User: The target is a DUF3224 family protein.

Target sequence: MLGDQVGEVTGQAISTRVLGDIGLGPRTEITHHQVGTLCGVQIDSTVTYVGTMRPNGTLAGEGTGFVVTASGQTATFRGTGVGRFTGPGTVSWRGAVFYETSGEELSRLNGIALAFEYTVHDGKSEGKQFEWK

Starting minibinder: MSRFAFFKDGIDGDLTDEEADAIIRSLMKLYKNADDNPYFKEFITEIVEGLWESSDKKKKKIVEEIVKEYSQ

Computed backbone of the complex, before any changes:
């Protein structure tokens, strides 16, 4: 079951690359820079993910990144999800993300799974993260 | 103007001509089979346009040739 919202970010795509097809469909690699909050702390986030175009018209996503808190602590994360094309210029993502940190500010995230909702519209992103209890 | 705000730098990769050919064919195959998914078709179009814009002269011709082949 999903618990409380623990994070919220907004941001923009800052690069897009097309990658070679490895037999699963055409792929894009996209980097977003985002700002927001995580565990009540102000953060910057950078994520790079690969979206694979599936025959059923969805994206299979895998990505990694890092956040930096306002005090300079860091966490890394990895995630996976499914993207659906839900409107003009719009991809709506659902998936799971996992953080790892040695810092105190975000240490509650160690060892837990988060569910994310993430919408990209014309290169602008909005995301929310919820503890999956 | 591209719907992806950062496509002005193009879609780029260190793709061989063979890799570019395979990618464009995969994209056009998905496009052709996506008649009931206009937002997916639109997404594919943006990627193909970005590849064309960011490619050298030889790869631009590859893109144009394949797109023409998949047009009726």
């Amino acid at each position: 079951m999903l618990g409380d919202q623990v994070g919220e970010v907004t941001g923009q795509a800052i690069s897009t690359r097309v990658l070679g097809d490895i037999g699963l469909g055409p792929r894009t690699e996209i980097t977003h820079h985002q700002v927001g909050t995580l565990c009540g702390v102000q953060i910057d986030s950078t994520v790079t993910y690969v979206g694979t175009m599936r025959p059923n018209g969805t994206l299979a996503g895998e990505g990694t990144g890092f956040v930096v808190t306002a005090s300079g602590q860091t966490a890394t994360f990895r995630g996976t999800g499914v993207g659906r094309f839900t409107g003009p210029g719009t991809v709506s993502w659902r998936g799971a993300v996992f953080y790892e940190t040695s810092g105190e500010e975000l240490s509650r995230l160690n060892g837990i799974a988060l569910a994310f909702e993430y919408t990209v519209h014309d290169g602008k992103s909005e995301g929310k993260q919820f503890e999956w209890k | 103007m591209s719907r992806f705000a950062f496509f002005k730098d193009g879609i780029d990769g260190d793709l061989t001509d063979e890799e570019a050919d395979a990618i464009i064919r995969s994209l056009m195959k998905l496009y052709k089979n996506a008649d009931d998914n206009p937002y997916f078709k639109e997404f594919i179009t943006e990627i193909v346009e970005g590849l064309w814009e960011s490619s050298d002269k030889k790869k631009k011709k590859i893109v144009e040739e394949i797109v023409k082949e998949y047009s009726q």

Reply: All structures and binding effects here are computed predictions, not experimental measurements.

User: What does the binder mutation L30I do?

Reply: This candidate is predicted to bind more weakly, so the starting design remains the incumbent. In helix 1, L30 rests against target P26 and M53, whereas the isoleucine version cannot be placed reliably. Branching nearer the backbone may suit this helical site less well.

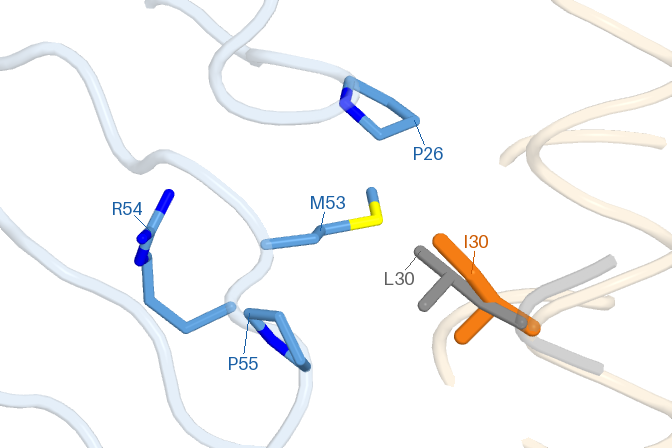
L30I beside target P26, M53, R54 and P55, with the old side chain gray, the new one orange and target residues blue. Each close-up shows one of several predicted models, with close polar atoms joined by dashes; the text goes by what most predictions agree on, which may be fewer bonds.

User: What about I23V?

Reply: Tighter binding is predicted, making this the incumbent. In helix 1, I23 touches target V18 and G20, while valine keeps only G20. The smaller hydrophobic side chain may let the helix settle more comfortably, though the contacts alone don't explain the gain.

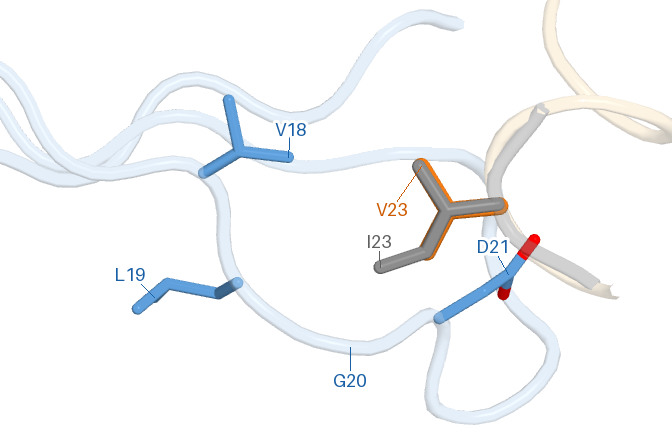
I23V with target V18, L19, G20 and D21.

User: With V23 in place, how does F6S fare?

Reply: Predicted binding is about the same, and the incumbent stays. Binder loop residue F6 lies against target T16 and hydrogen-bonds to it through the backbone. Serine loses the packing but also bonds to T16, suggesting the ring is dispensable in this pose.

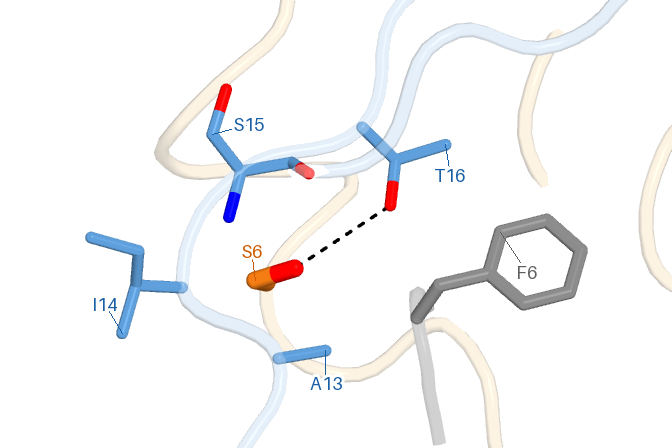
F6S near target A13 through T16, with the old binder overlaid on the new pose.

User: And L51P?

Reply: The candidate is predicted to bind far more weakly and is dropped. L51 in helix 2 contacts target V18; with proline, no dependable pose emerges. Proline lacks the backbone hydrogen-bond donor a helix uses, so it probably distorts the helix besides removing leucine's packing.

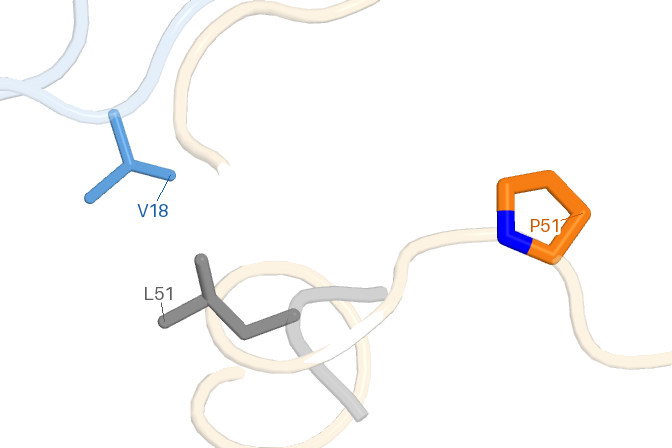
L51P near target V18, with the variant overlaid on the earlier pose.

User: What happens with R3K?

Reply: Binding is expected to be essentially unchanged, so R3 stays. This binder loop arginine only grazes target P88, G89, D122 and G123. Lysine keeps the positive charge and forms a hydrogen bond between its backbone and that of target D122, without evident benefit.

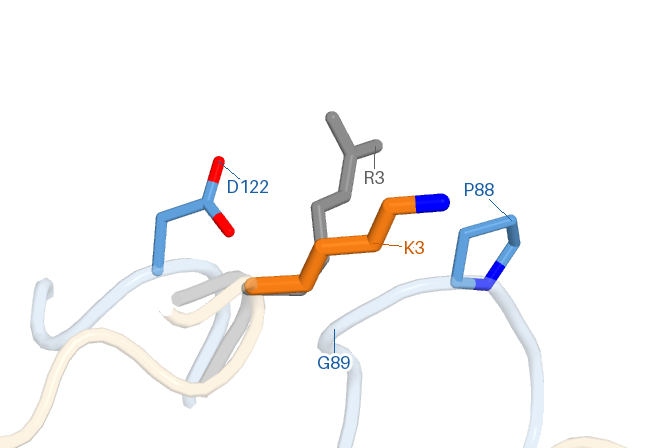
R3K with target P88, G89 and D122.

User: How about F4L?

Reply: It makes little difference to predicted binding and is not kept. Binder loop residue F4 meets target F85 and G89, while leucine finds no lasting contact. That packing apparently contributes little.

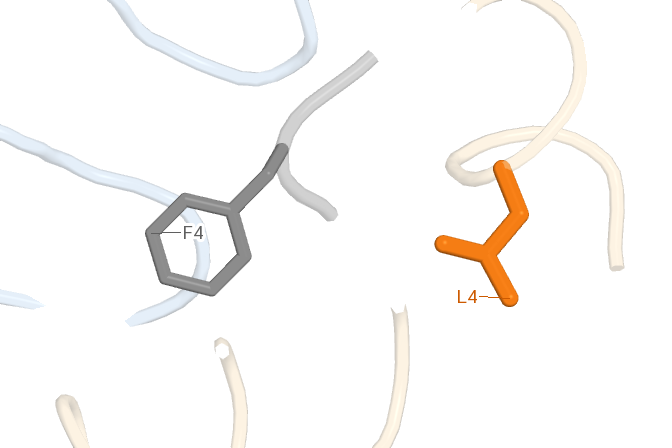
F4L with the old binder overlaid on the new pose and no target residue close enough to draw.

User: What if F4L is combined with F43G?

Reply: The pair is predicted to bind more weakly than the incumbent. L4 again loses target F85 and G89. In helix 2, F43 nestles against target M53, L59 and F85, whereas glycine scarcely reaches F85. Other contacts rearrange, with binder I44 gaining target M53 and binder L27 losing it. Since F4L alone is neutral, F43G is the likely cause: glycine removes a large hydrophobic surface and tends to loosen helices.

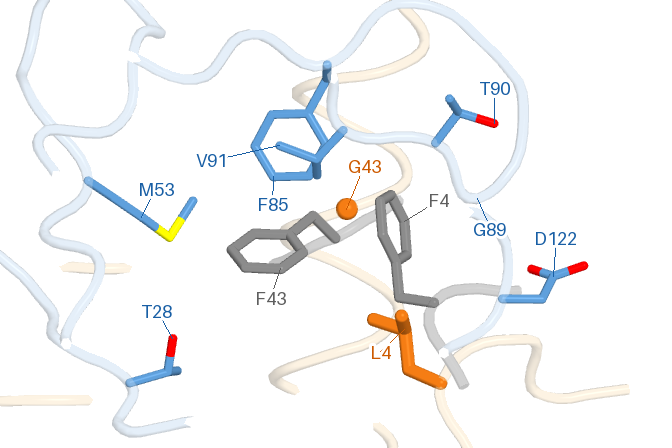
F43G and F4L amid target residues including T28, M53, F85 and G89.

User: What does F40I do?

Reply: Much weaker binding is predicted, so F40 stays. From helix 2, its ring lies against target M53, G57 and F85, while the isoleucine candidate has no reliable placement. This patch seems to need a broad aromatic surface.

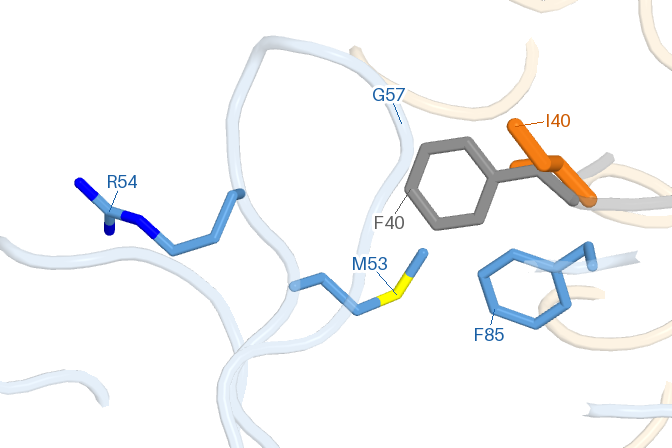
F40I with target M53, R54, G57 and F85.

User: How do I11K and I47V fare together?

Reply: This candidate is predicted to bind more tightly, and both mutations enter the incumbent. Binder loop residue I11 contacts target V18, but lysine has no stable partner. In helix 2, I47 packs against target T28 and M53, while valine just brushes these and V18. The pose shifts: the backbones of binder S2, R3 and F4 gain hydrogen bonds to target T16, and binder S26 loses its bond to target D21. The new bonds may explain the gain, but neither mutation can be credited alone.

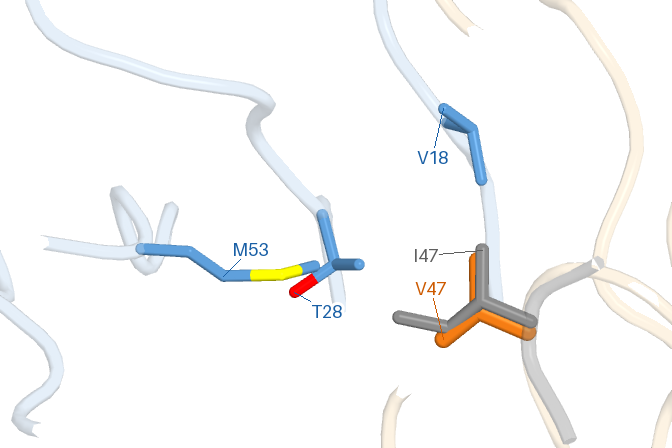
I47V with target V18, T28 and M53.

User: From there, what about S26V?

Reply: It is predicted to bind more weakly and is set aside. Serine and valine both contact target I22 and P26 from helix 1. Binder E19 gains target G20, but the backbone bonds from binder S2, R3 and F4 to target T16 disappear. The bulkier, branched side chain may disturb how the binder sits.

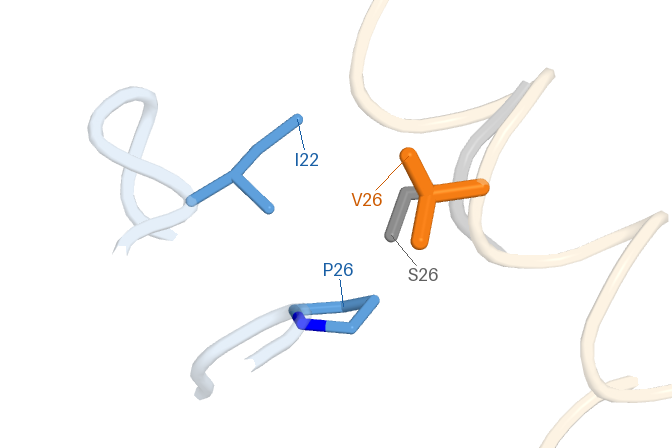
S26V with target I22 and P26.

User: And D12Q?

Reply: Predicted binding hardly moves, so the incumbent stands. Neither residue at this binder loop position engages the target consistently, which may be why removing the charge matters little. Binder F7 loses target L19 at no apparent cost.

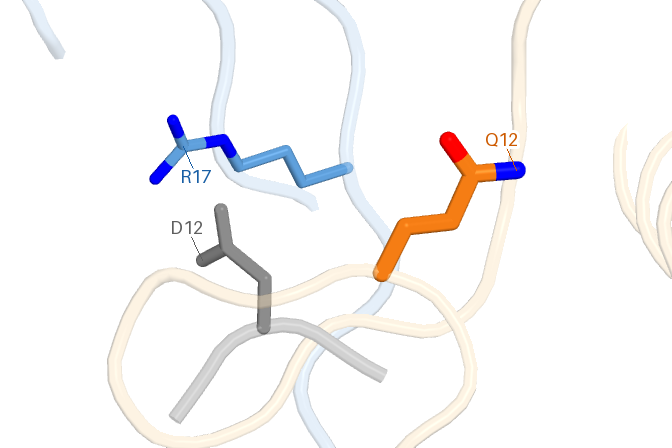
D12Q near target R17.

User: What comes of R3Y?

Reply: The prediction is weaker binding, and R3 is retained. Its backbone bonds to target T16, whereas tyrosine bonds to the backbone of target G87 and leans on G89 and T90. The binder shifts, gaining contacts with target L19 and D21 but losing backbone bonds to target T16 and V18. The ring plausibly draws the loop away from that strand.

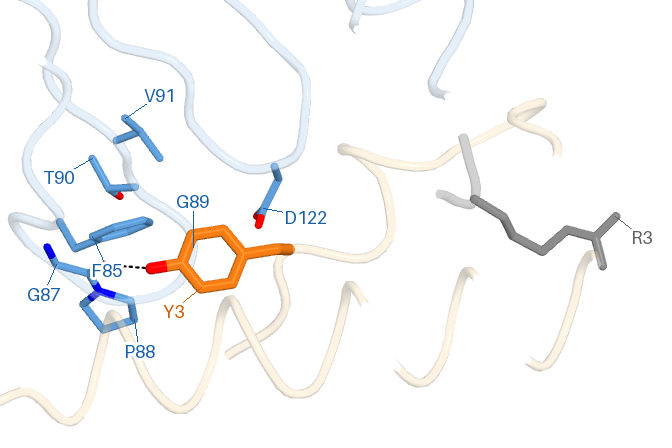
R3Y near target G87, G89 and T90, with the old binder overlaid on the new pose.

User: What about R3N with F4T?

Reply: This pair is predicted to bind far more weakly and is discarded. Binder position 3 trades its bond to target T16 for one to the backbone of target I14. Binder F4 bonds to target T16 and covers T16, V18 and T28, while the smaller threonine retains only the T16 packing. Binder S2 and F7 also lose contacts. Lost hydrogen bonds and hydrophobic cover probably both matter, but the mutations' shares cannot be separated.

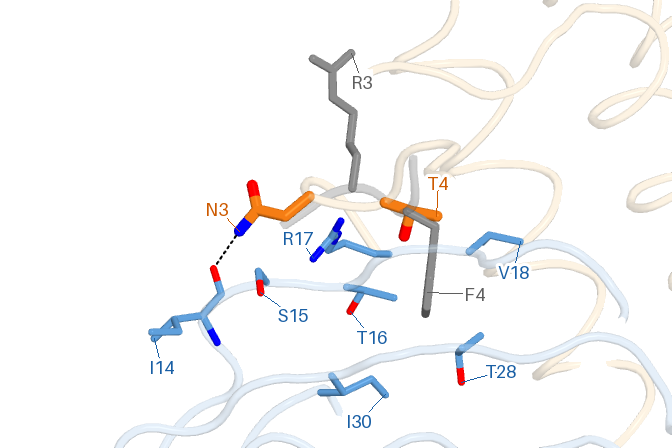
R3N and F4T with target I14 through V18, T28 and I30.

User: How does S26A compare?

Reply: About equal binding is predicted, so S26 stays. Alanine keeps the contact with target P26 and loses target I22. Alongside S26V, this suggests that small size matters more here than the hydroxyl.

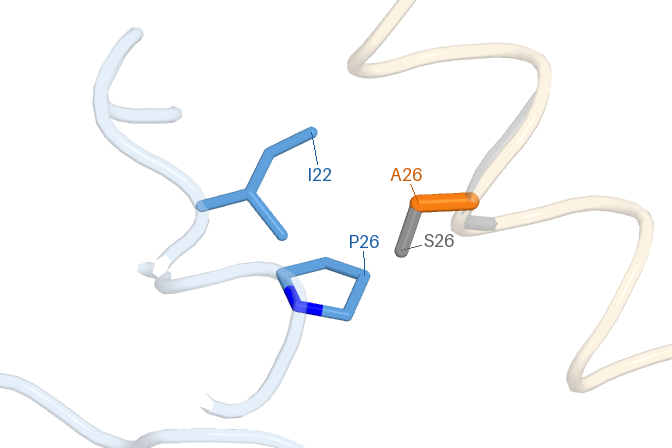
S26A with target I22 and P26.

User: And R3F together with F40A?

Reply: The candidate is predicted to bind much more weakly, and neither mutation is kept. Binder F3 exchanges arginine's backbone bond to target T16 for packing against target F85, G89, T90 and V91. Binder A40 keeps target F85 but loses M53 and G57. The pose moves, with binder F6 and F7 meeting target T16 as binder S2 and F4 lose their bonds to it. Given R3Y and F40I, either mutation could contribute.

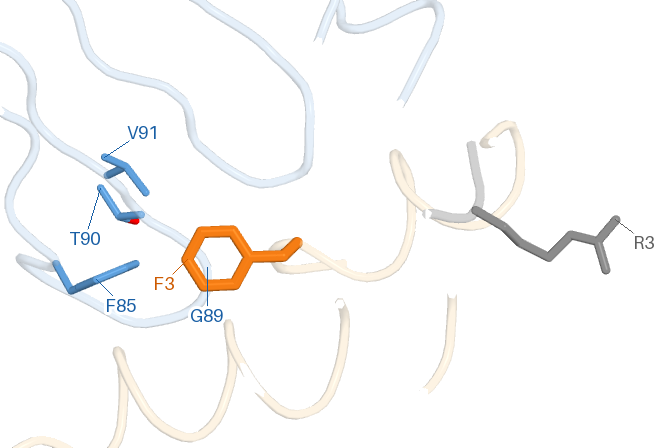
R3F near target F85, G89, T90 and V91, with the old binder overlaid on the new pose.

User: What does G10V do?

Reply: This candidate is predicted to bind more tightly and becomes the incumbent. Binder loop residue G10 has no persistent contact, and valine only skims target T16 and V18. The pose changes, however: binder S2, R3 and F4 release target T16, binder A5 pairs backbones with target D122, and binder F6 meets target F85 and G89. Valine restricts the backbone more than glycine does, which may favor this loop arrangement.

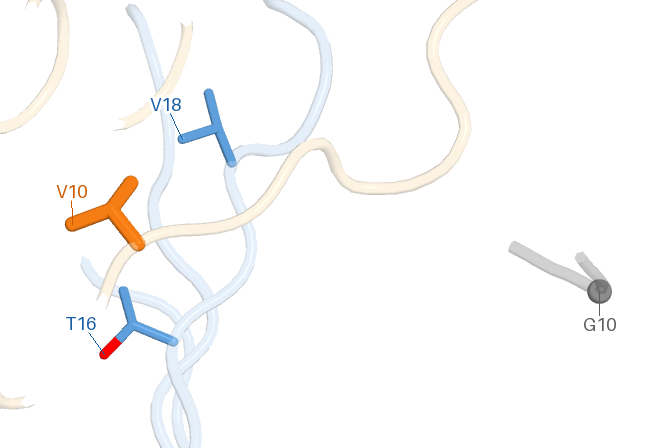
G10V near target T16 and V18, with the old binder overlaid on the new pose.

User: Which design is best overall?

Reply: The incumbent carrying G10V, I11K, I23V and I47V is predicted to bind far more tightly than the start, with a confidently modelled interface.

Final sequence: MSRFAFFKDVKDGDLTDEEADAVIRSLMKLYKNADDNPYFKEFITEVVEGLWESSDKKKKKIVEEIVKEYSQ

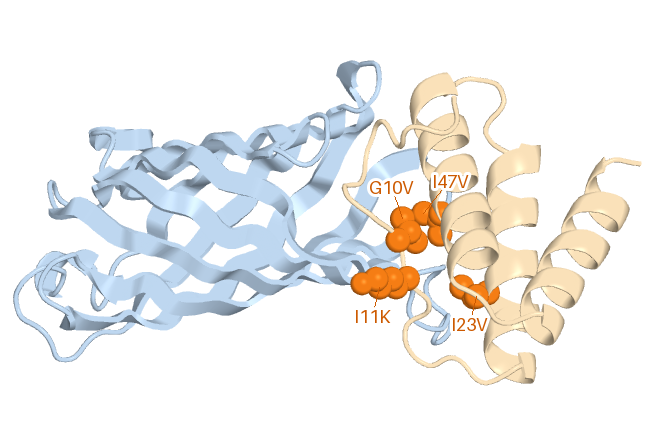
The whole final complex, with the target pale blue, the binder pale orange and side chains that differ from the start as orange spheres.

User: What does this target want from a binder?

Reply: The predictions favor aromatic residues at binder positions 40 and 43, covering target M53 and F85, and leucines at 30 and 51, against target P26 and M53 and against V18, respectively. Binder L27 and Y39 extend this surface, though neither is varied. Smaller residues suit other binder sites: valine at 23, serine or alanine at 26, and valine at 47, assessed only alongside K11.

They also favor valine at binder position 10, in a loop whose K11 and G13 backbones hydrogen-bond along target T16 to V18. In that pose, binder D14 forms a salt bridge with target R17, and binder F6 covers the patch around target F85 and G89.

The binder changes to avoid, by these predictions, are proline at 51, branching near the backbone at 26 or 30, tyrosine at 3, the R3N and F4T pair, and removing the ring at 40 or, probably, 43.